Student: The target is a DUF222 domain-containing protein from an unclassified Aeromicrobium: MDSAPTIEALRVASRVLDCGSDRDAVKAIQRAQDALDAVKAERLASLQTSRDFELDGASTLSTWVRNELRLSAKEASTLVSAAATCAHLPAVAEAAAAGQIRAAHVATFTYGLKHIGYKVVTDSESWLLDVAKTCEPNELFRVIRALRDAIYPEELDKDWAKGMDKQDIQVNAVPQGFHEPGSRPATSA

The starting design is a 90-residue minibinder: SEPKIFARASVKVLKIQSALTNGDGESLDDLKDKAKDVKKEVKKIKKDDELIEEILKGLDEFDKLKEDEIDKLIEILDKINKRFAKLILQ

Structure prediction before any mutation:
Amino acid sequence: MDSAPTIEALRVASRVLDCGSDRDAVKAIQRAQDALDAVKAERLASLQTSRDFELDGASTLSTWVRNELRLSAKEASTLVSAAATCAHLPAVAEAAAAGQIRAAHVATFTYGLKHIGYKVVTDSESWLLDVAKTCEPNELFRVIRALRDAIYPEELDKDWAKGMDKQDIQVNAVPQGFHEPGSRPATSA
Amino acid sequence: SEPKIFARASVKVLKIQSALTNGDGESLDDLKDKAKDVKKEVKKIKKDDELIEEILKGLDEFDKLKEDEIDKLIEILDKINKRFAKLILQ
Repeated sequence: MDSAPTIEALRVASRVLDCGSDRDAVKAIQRAQDALDAVKAERLASLQTSRDFELDGASTLSTWVRNELRLSAKEASTLVSAAATCAHLPAVAEAAAAGQIRAAHVATFTYGLKHIGYKVVTDSESWLLDVAKTCEPNELFRVIRALRDAIYPEELDKDWAKGMDKQDIQVNAVPQGFHEPGSRPATSA
Repeated sequence: SEPKIFARASVKVLKIQSALTNGDGESLDDLKDKAKDVKKEVKKIKKDDELIEEILKGLDEFDKLKEDEIDKLIEILDKINKRFAKLILQ
């Protein structure tokens, strides 16, 4: 919906491609690609909500992405996951559109929603985002993993270990993930 | 190890912040007591580190604020957790 930061990034890249150095051009291209990725995720989240992908004959958003964008199942899964994360974390979505974080940072927030829970990530969005703006995605991942280990000590017991792999979605996981396209859960069926 | 200590302390601060934003029955005085427990844990880490000193100052500032300053209370906890994140990454 709000495309102004992305349009600005495209305008800047257009000028730099025309007369800028290779170093400046590559940086501007990267910024424009990151901005387009963020807007694409936002528009995919809108498609998920509206279910307008059904107008093209697809039963799920992931199928629509594979068919209409000619992407692999893995690429489609990545895009659909990013869309859901950005829909749930508006500040993360805004920062990605402004070029302050990369798609890989968004994927790390996806990991956080799944592994430390929606409530913890939502309550922490502001400071986690500040960290993301100043570190590499792998570093953000290390922070989030350390938080997961502190919340769910891996040394609890061996019998529980297999449940730990699934329990990443236990109490506070998957309340609103990609379960229901286009509408509130269970209310429209 | 030290990253685990910082992560556990950060989780305790997260719980304080959650209680502030949800208004779920805990008084500010109770939350300040929990913040003092975090301060004690951080003091046990004998490290001459500016991030640790800034965390301790932030916990002292949290202790001084009042209920009608909730935005400042949250901002201080956010800064503390940001600093814990940096310590985890060292």

Where do they meet?

Tutor: Binder helices 1 and 4 lie against a mostly helical site, where the target's hydrophobic Trp127, Val131, Val143, Ala146, Ala150 and Ile151 sit alongside charged Asp123, Asp130, Glu139 and Arg142. All structures and binding changes here are computed, not measured in a lab.

Student: In the first round, could the binder substitution Asn81Tyr boost predicted binding?

Tutor: No, it likely reduces binding sharply. Asn81, on helix 4, rests against the target's Trp127. With tyrosine, no reliable placement of the binder emerges, so crowding by the ring is only a guess.

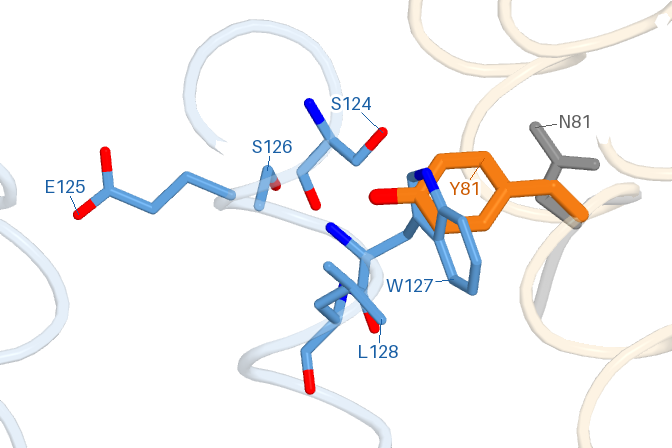
Asn81Tyr is overlaid on the earlier design's pose, with the old side chain gray, the new one orange and target residues, including Ser124 and Trp127, blue. Dashes in these pictures mark polar contacts in a single prediction; some don't hold up in repeat predictions, and the text doesn't count them.

Student: Which direction does modelled binding move with Leu89Ile?

Tutor: Upward, by a lot. On helix 4, both side chains touch the target's Glu139 and Val143, and the backbone hydrogen bond to Arg142 persists. Isoleucine trades packing against Arg142 for Cys135, while binder Ala85 gains contact with Trp127. Branching nearer the backbone may fit this surface better. This becomes the best design so far.

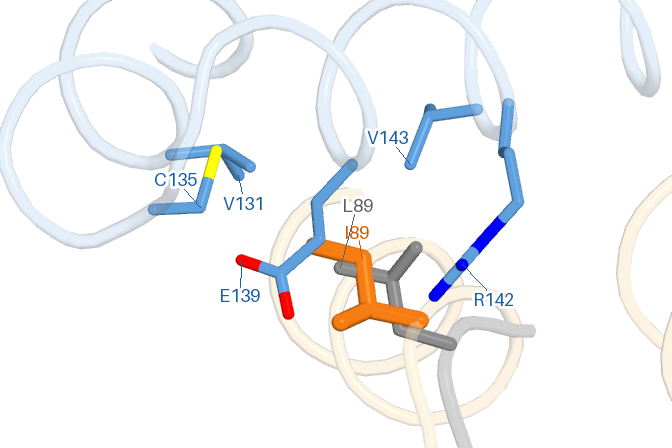
Leu89Ile is shown with target Cys135, Glu139, Arg142 and Val143.

Student: Should adding Ala85Leu count as a gain?

Tutor: No, it is predicted to lose much binding. Ala85 nestles against the target's Trp127, Val131 and Val143. Leucine leaves the binder's position uncertain, perhaps because it needs more room.

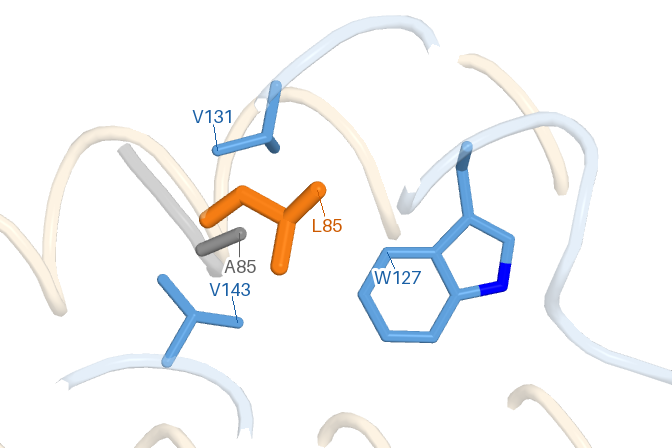
Ala85Leu is shown with target Trp127, Val131 and Val143.

Student: Does Leu14Lys reduce the expected affinity?

Tutor: Yes, it seems to fall steeply. Leu14, on helix 1, leans on the target's Trp127, while the lysine variant has no dependable pose. Partly burying a charge there could be costly.

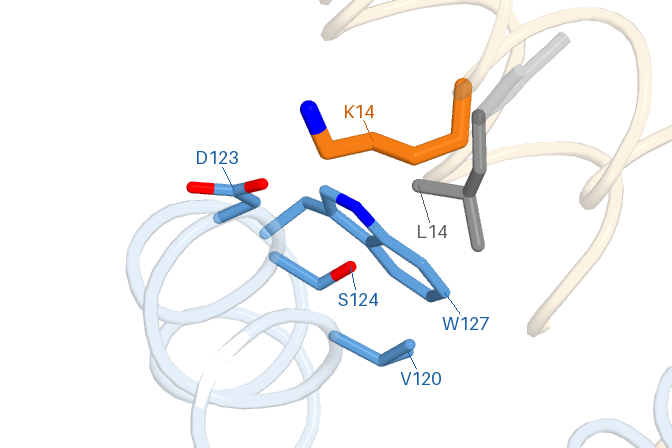
Leu14Lys appears beside target Val120, Asp123, Ser124 and Trp127.

Student: Would Asn81Tyr be a step backward with Ile89 in place?

Tutor: Yes, predicted binding worsens greatly. Asparagine's contact with target Trp127 again gives way to an uncertain complex, so Ile89 does not rescue this substitution.

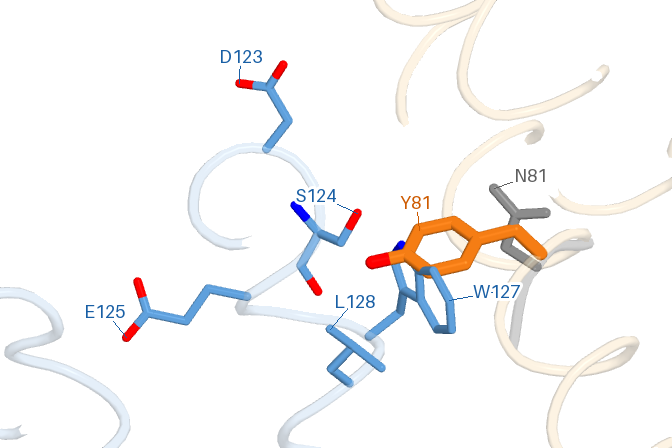
Asn81Tyr is overlaid on the earlier design's pose near target Ser124, Trp127 and Leu128.

Student: Could Thr21Arg strengthen modelled binding?

Tutor: Yes, it likely does. Thr21, on helix 1, has no consistent partner. Arginine reaches the target's Asp123, lying against it, forming a salt bridge and hydrogen bonding to its backbone. Its length and positive tip plausibly suit that acidic residue. Binder Lys82 also gains contact with Trp127. The best design so far now carries Arg21 and Ile89.

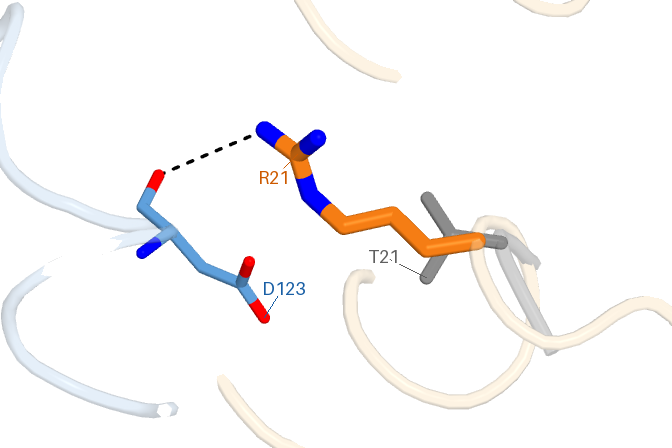
Thr21Arg is shown with target Asp123.

Student: On that background, which way does Ala85Leu move computed binding?

Tutor: Far downward again. Alanine's fit against target Trp127, Val131 and Val143 is replaced by no clear arrangement, suggesting that space is still tight.

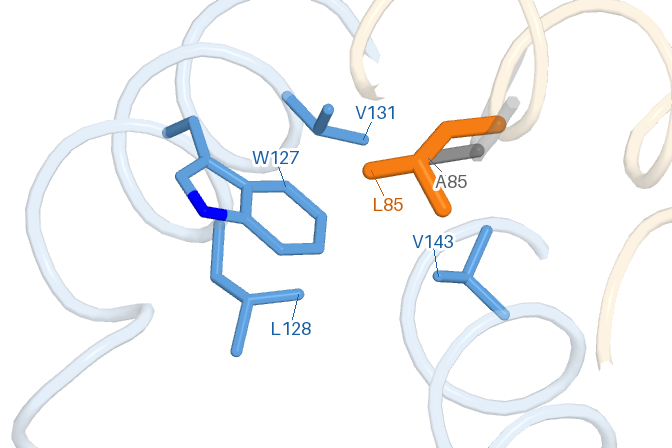
Ala85Leu appears with target Trp127, Leu128, Val131 and Val143.

Student: Is Ala7Gly predicted to be a gain-of-binding variant?

Tutor: No, it looks neutral, so Ala7 stays. This helix 1 alanine sits against the target's Ala146, whereas glycine only grazes Ala146, Leu147 and Ala150. New contacts from binder Arg8 to Ala150 and binder Val11 to Leu147 may compensate.

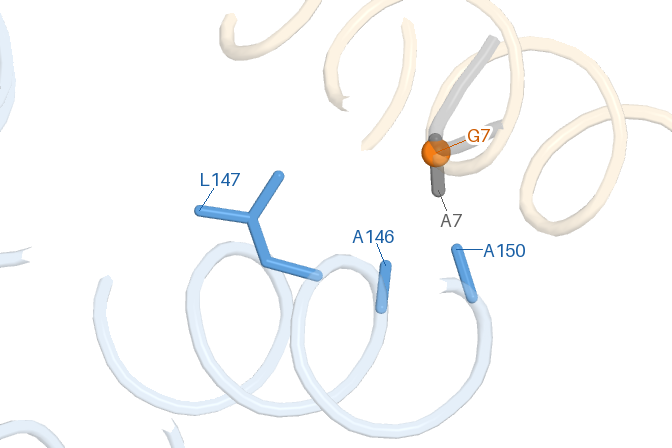
Ala7Gly is shown with target Ala146, Leu147 and Ala150.

Student: Does Asn81Trp lower the modelled affinity?

Tutor: Yes, it seems to drop a long way. Asparagine lies against target Trp127, but tryptophan, like tyrosine, yields no trustworthy pose. Large rings probably do not fit here.

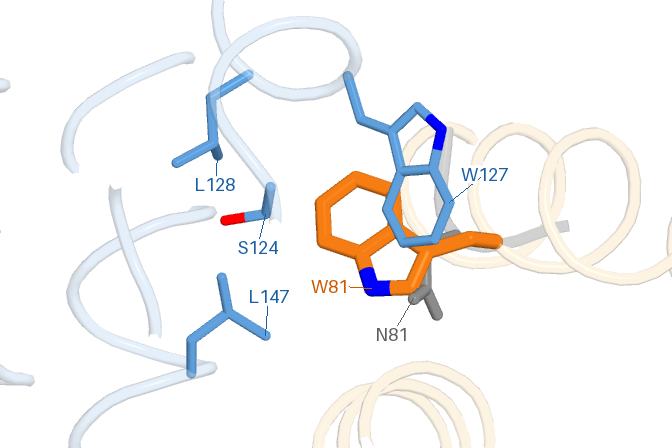
Asn81Trp appears with target Ser124, Trp127, Leu128 and Leu147.

Student: Would Ala7Met set the binder back?

Tutor: Yes, predicted binding is far worse. Methionine extends beyond target Ala146 to Leu147 and Ala150, but the binder loses Arg21's salt bridge, Lys82's contact with Trp127 and Ala85's with Val131. The extra bulk may shift the binder out of position.

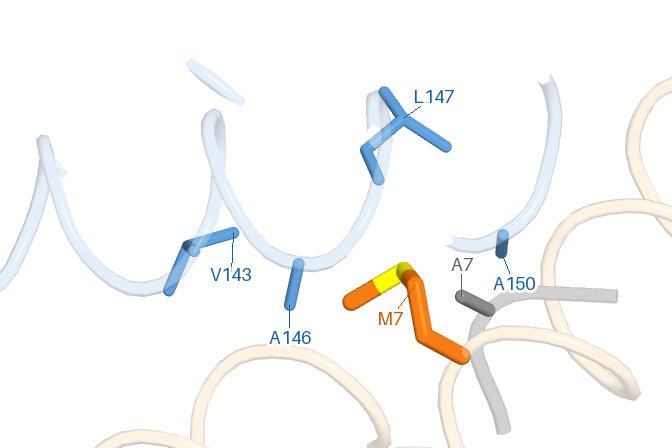
Ala7Met is shown with target Ala146, Leu147 and Ala150.

Student: Could Lys82Phe boost expected binding?

Tutor: No, it likely stays level, and Lys82 is kept. On helix 4, lysine touches the target's Trp127 and forms a salt bridge with Asp130. Phenylalanine instead rests on Asp130 and Val131. Binder Lys86 gains a hydrogen bond to target Thr134 while Ala85 loses Val131, so the changes may cancel.

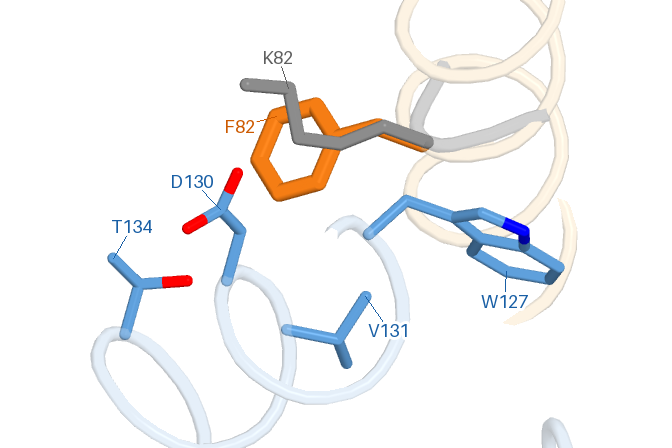
Lys82Phe appears with target Trp127, Asp130, Val131 and Thr134.

Student: Where does Ile89Tyr take predicted binding?

Tutor: Nowhere; it stays about flat, and Ile89 remains. Tyrosine keeps isoleucine's target contacts and adds Val131, but binder Ile88 loses Ala146. Both side chains reach Cys135, unlike leucine, which may be what matters.

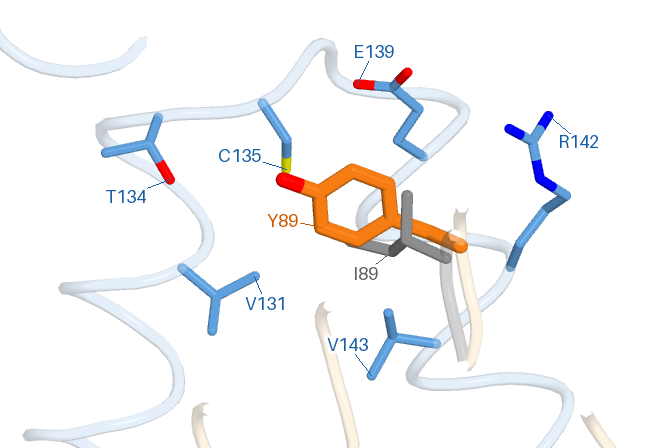
Ile89Tyr is shown with target Val131, Cys135, Glu139, Arg142 and Val143.

Student: Should Ala85Gln be considered a gain?

Tutor: No, computed binding suffers heavily, and the binder finds no convincing position. Glutamine is larger than alanine and polar, probably a poor match for the target's Trp127, Val131 and Val143.

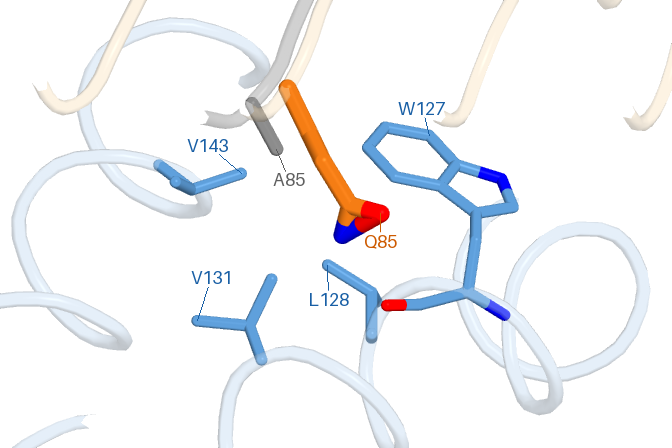
Ala85Gln appears with target Trp127, Val131 and Val143.

Student: Does Arg21Met reduce predicted affinity?

Tutor: Yes, it seems to decrease greatly. Methionine still touches the target's Asp123 but makes neither the salt bridge nor the backbone hydrogen bond. Binder Leu14 gains packing against Trp127, apparently too little to replace those polar interactions.

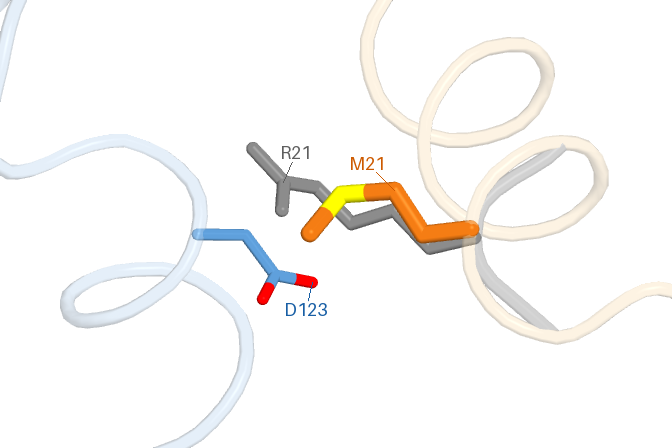
Arg21Met is shown with target Asp123.

Student: Would Leu14Met be a step backward?

Tutor: No, the prediction is more like standing still, so Leu14 stays. In the best design so far, leucine only brushes the target's Val120, Ser124 and Trp127. Methionine settles against Trp127 while binder Lys82 loses that contact, perhaps an even trade.

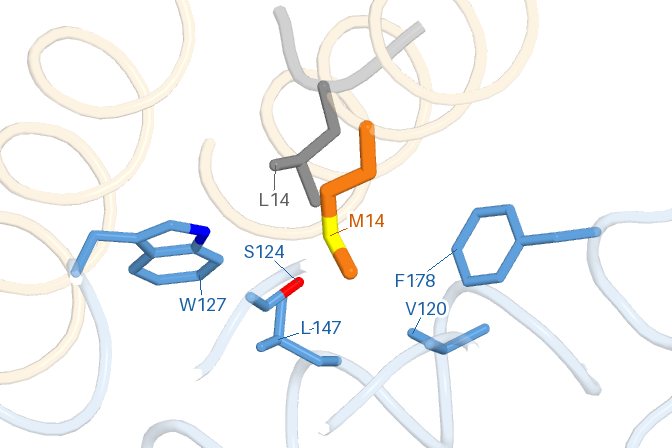
Leu14Met appears with target Val120, Ser124 and Trp127.

Student: Could Ala85Tyr improve modelled binding?

Tutor: No, it likely weakens it severely. Tyrosine keeps target Trp127 and Val143 and exchanges Val131 for Ala146 and Leu147. Meanwhile, binder Lys82 loses Trp127 and Ile88 loses Val143, suggesting that the ring displaces its neighbours.

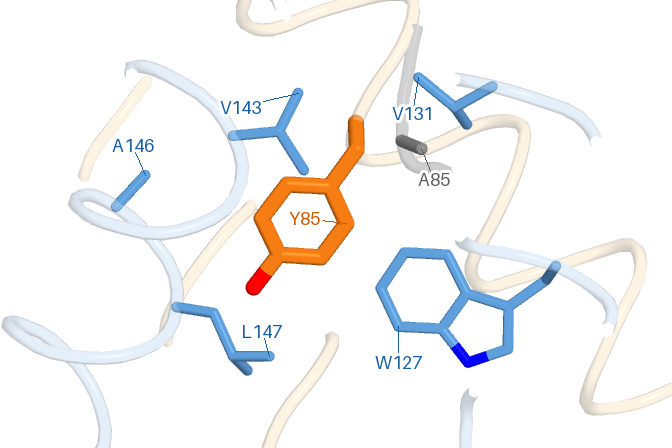
Ala85Tyr is shown with target Trp127, Val131, Val143, Ala146 and Leu147.

Student: Which direction does expected binding move with Lys82Val?

Tutor: Neither; it stays about level, and Lys82 remains. Valine keeps target Trp127 and adds Val131, but both the salt bridge to Asp130 and binder Arg21's bridge to Asp123 disappear. Hydrophobic contacts, including binder Leu14's firmer one with Trp127, may make up the difference.

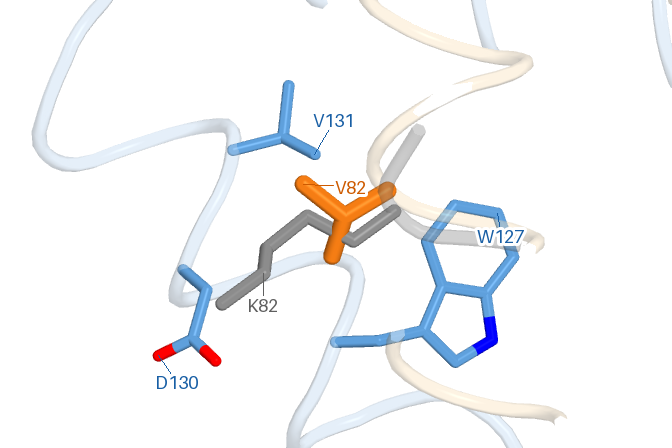
Lys82Val appears with target Trp127, Asp130 and Val131.

Student: Which design is best overall?

Tutor: The one carrying Thr21Arg and Leu89Ile, which has a confidently modelled interface and is predicted to bind far better than the start: SEPKIFARASVKVLKIQSALRNGDGESLDDLKDKAKDVKKEVKKIKKDDELIEEILKGLDEFDKLKEDEIDKLIEILDKINKRFAKLIIQ

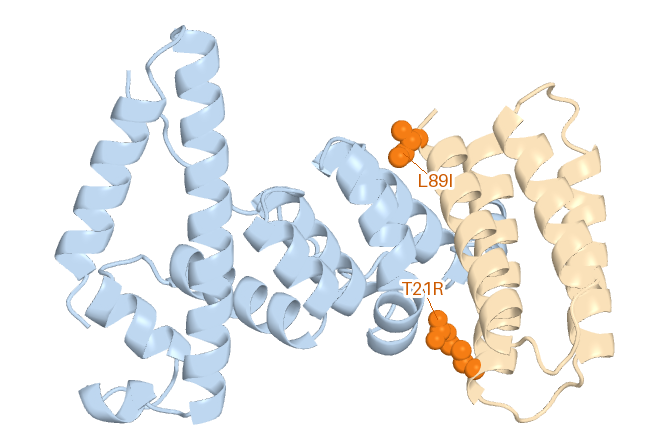
The final complex shows the target in pale blue and the binder in pale orange, with the Thr21Arg and Leu89Ile side chains as orange spheres.

Student: What does this target want from a binder?

Tutor: The predictions favor close packing by helix 4. Binder Asp78, Asn81, Lys82 and Ala85 gather around the target's Trp127, while Ala85, Ile88 and Ile89 cover Val143. Position 85 does best with alanine, and position 89 with isoleucine or tyrosine reaching Cys135. Position 82 accepts lysine, phenylalanine or valine.

On helix 1, they favor a small residue at 7 near target Ala146, leucine or methionine at 14, and arginine at 21 facing Asp123. Binder Val11 covers Ala150 and Ile151, though no round varies it.

They argue against bulk at 7 or 85, large aromatic rings at 81, lysine at 14 and methionine at 21. A bigger side chain can touch more of the target and still lower predicted binding, so judge each substitution across the whole interface.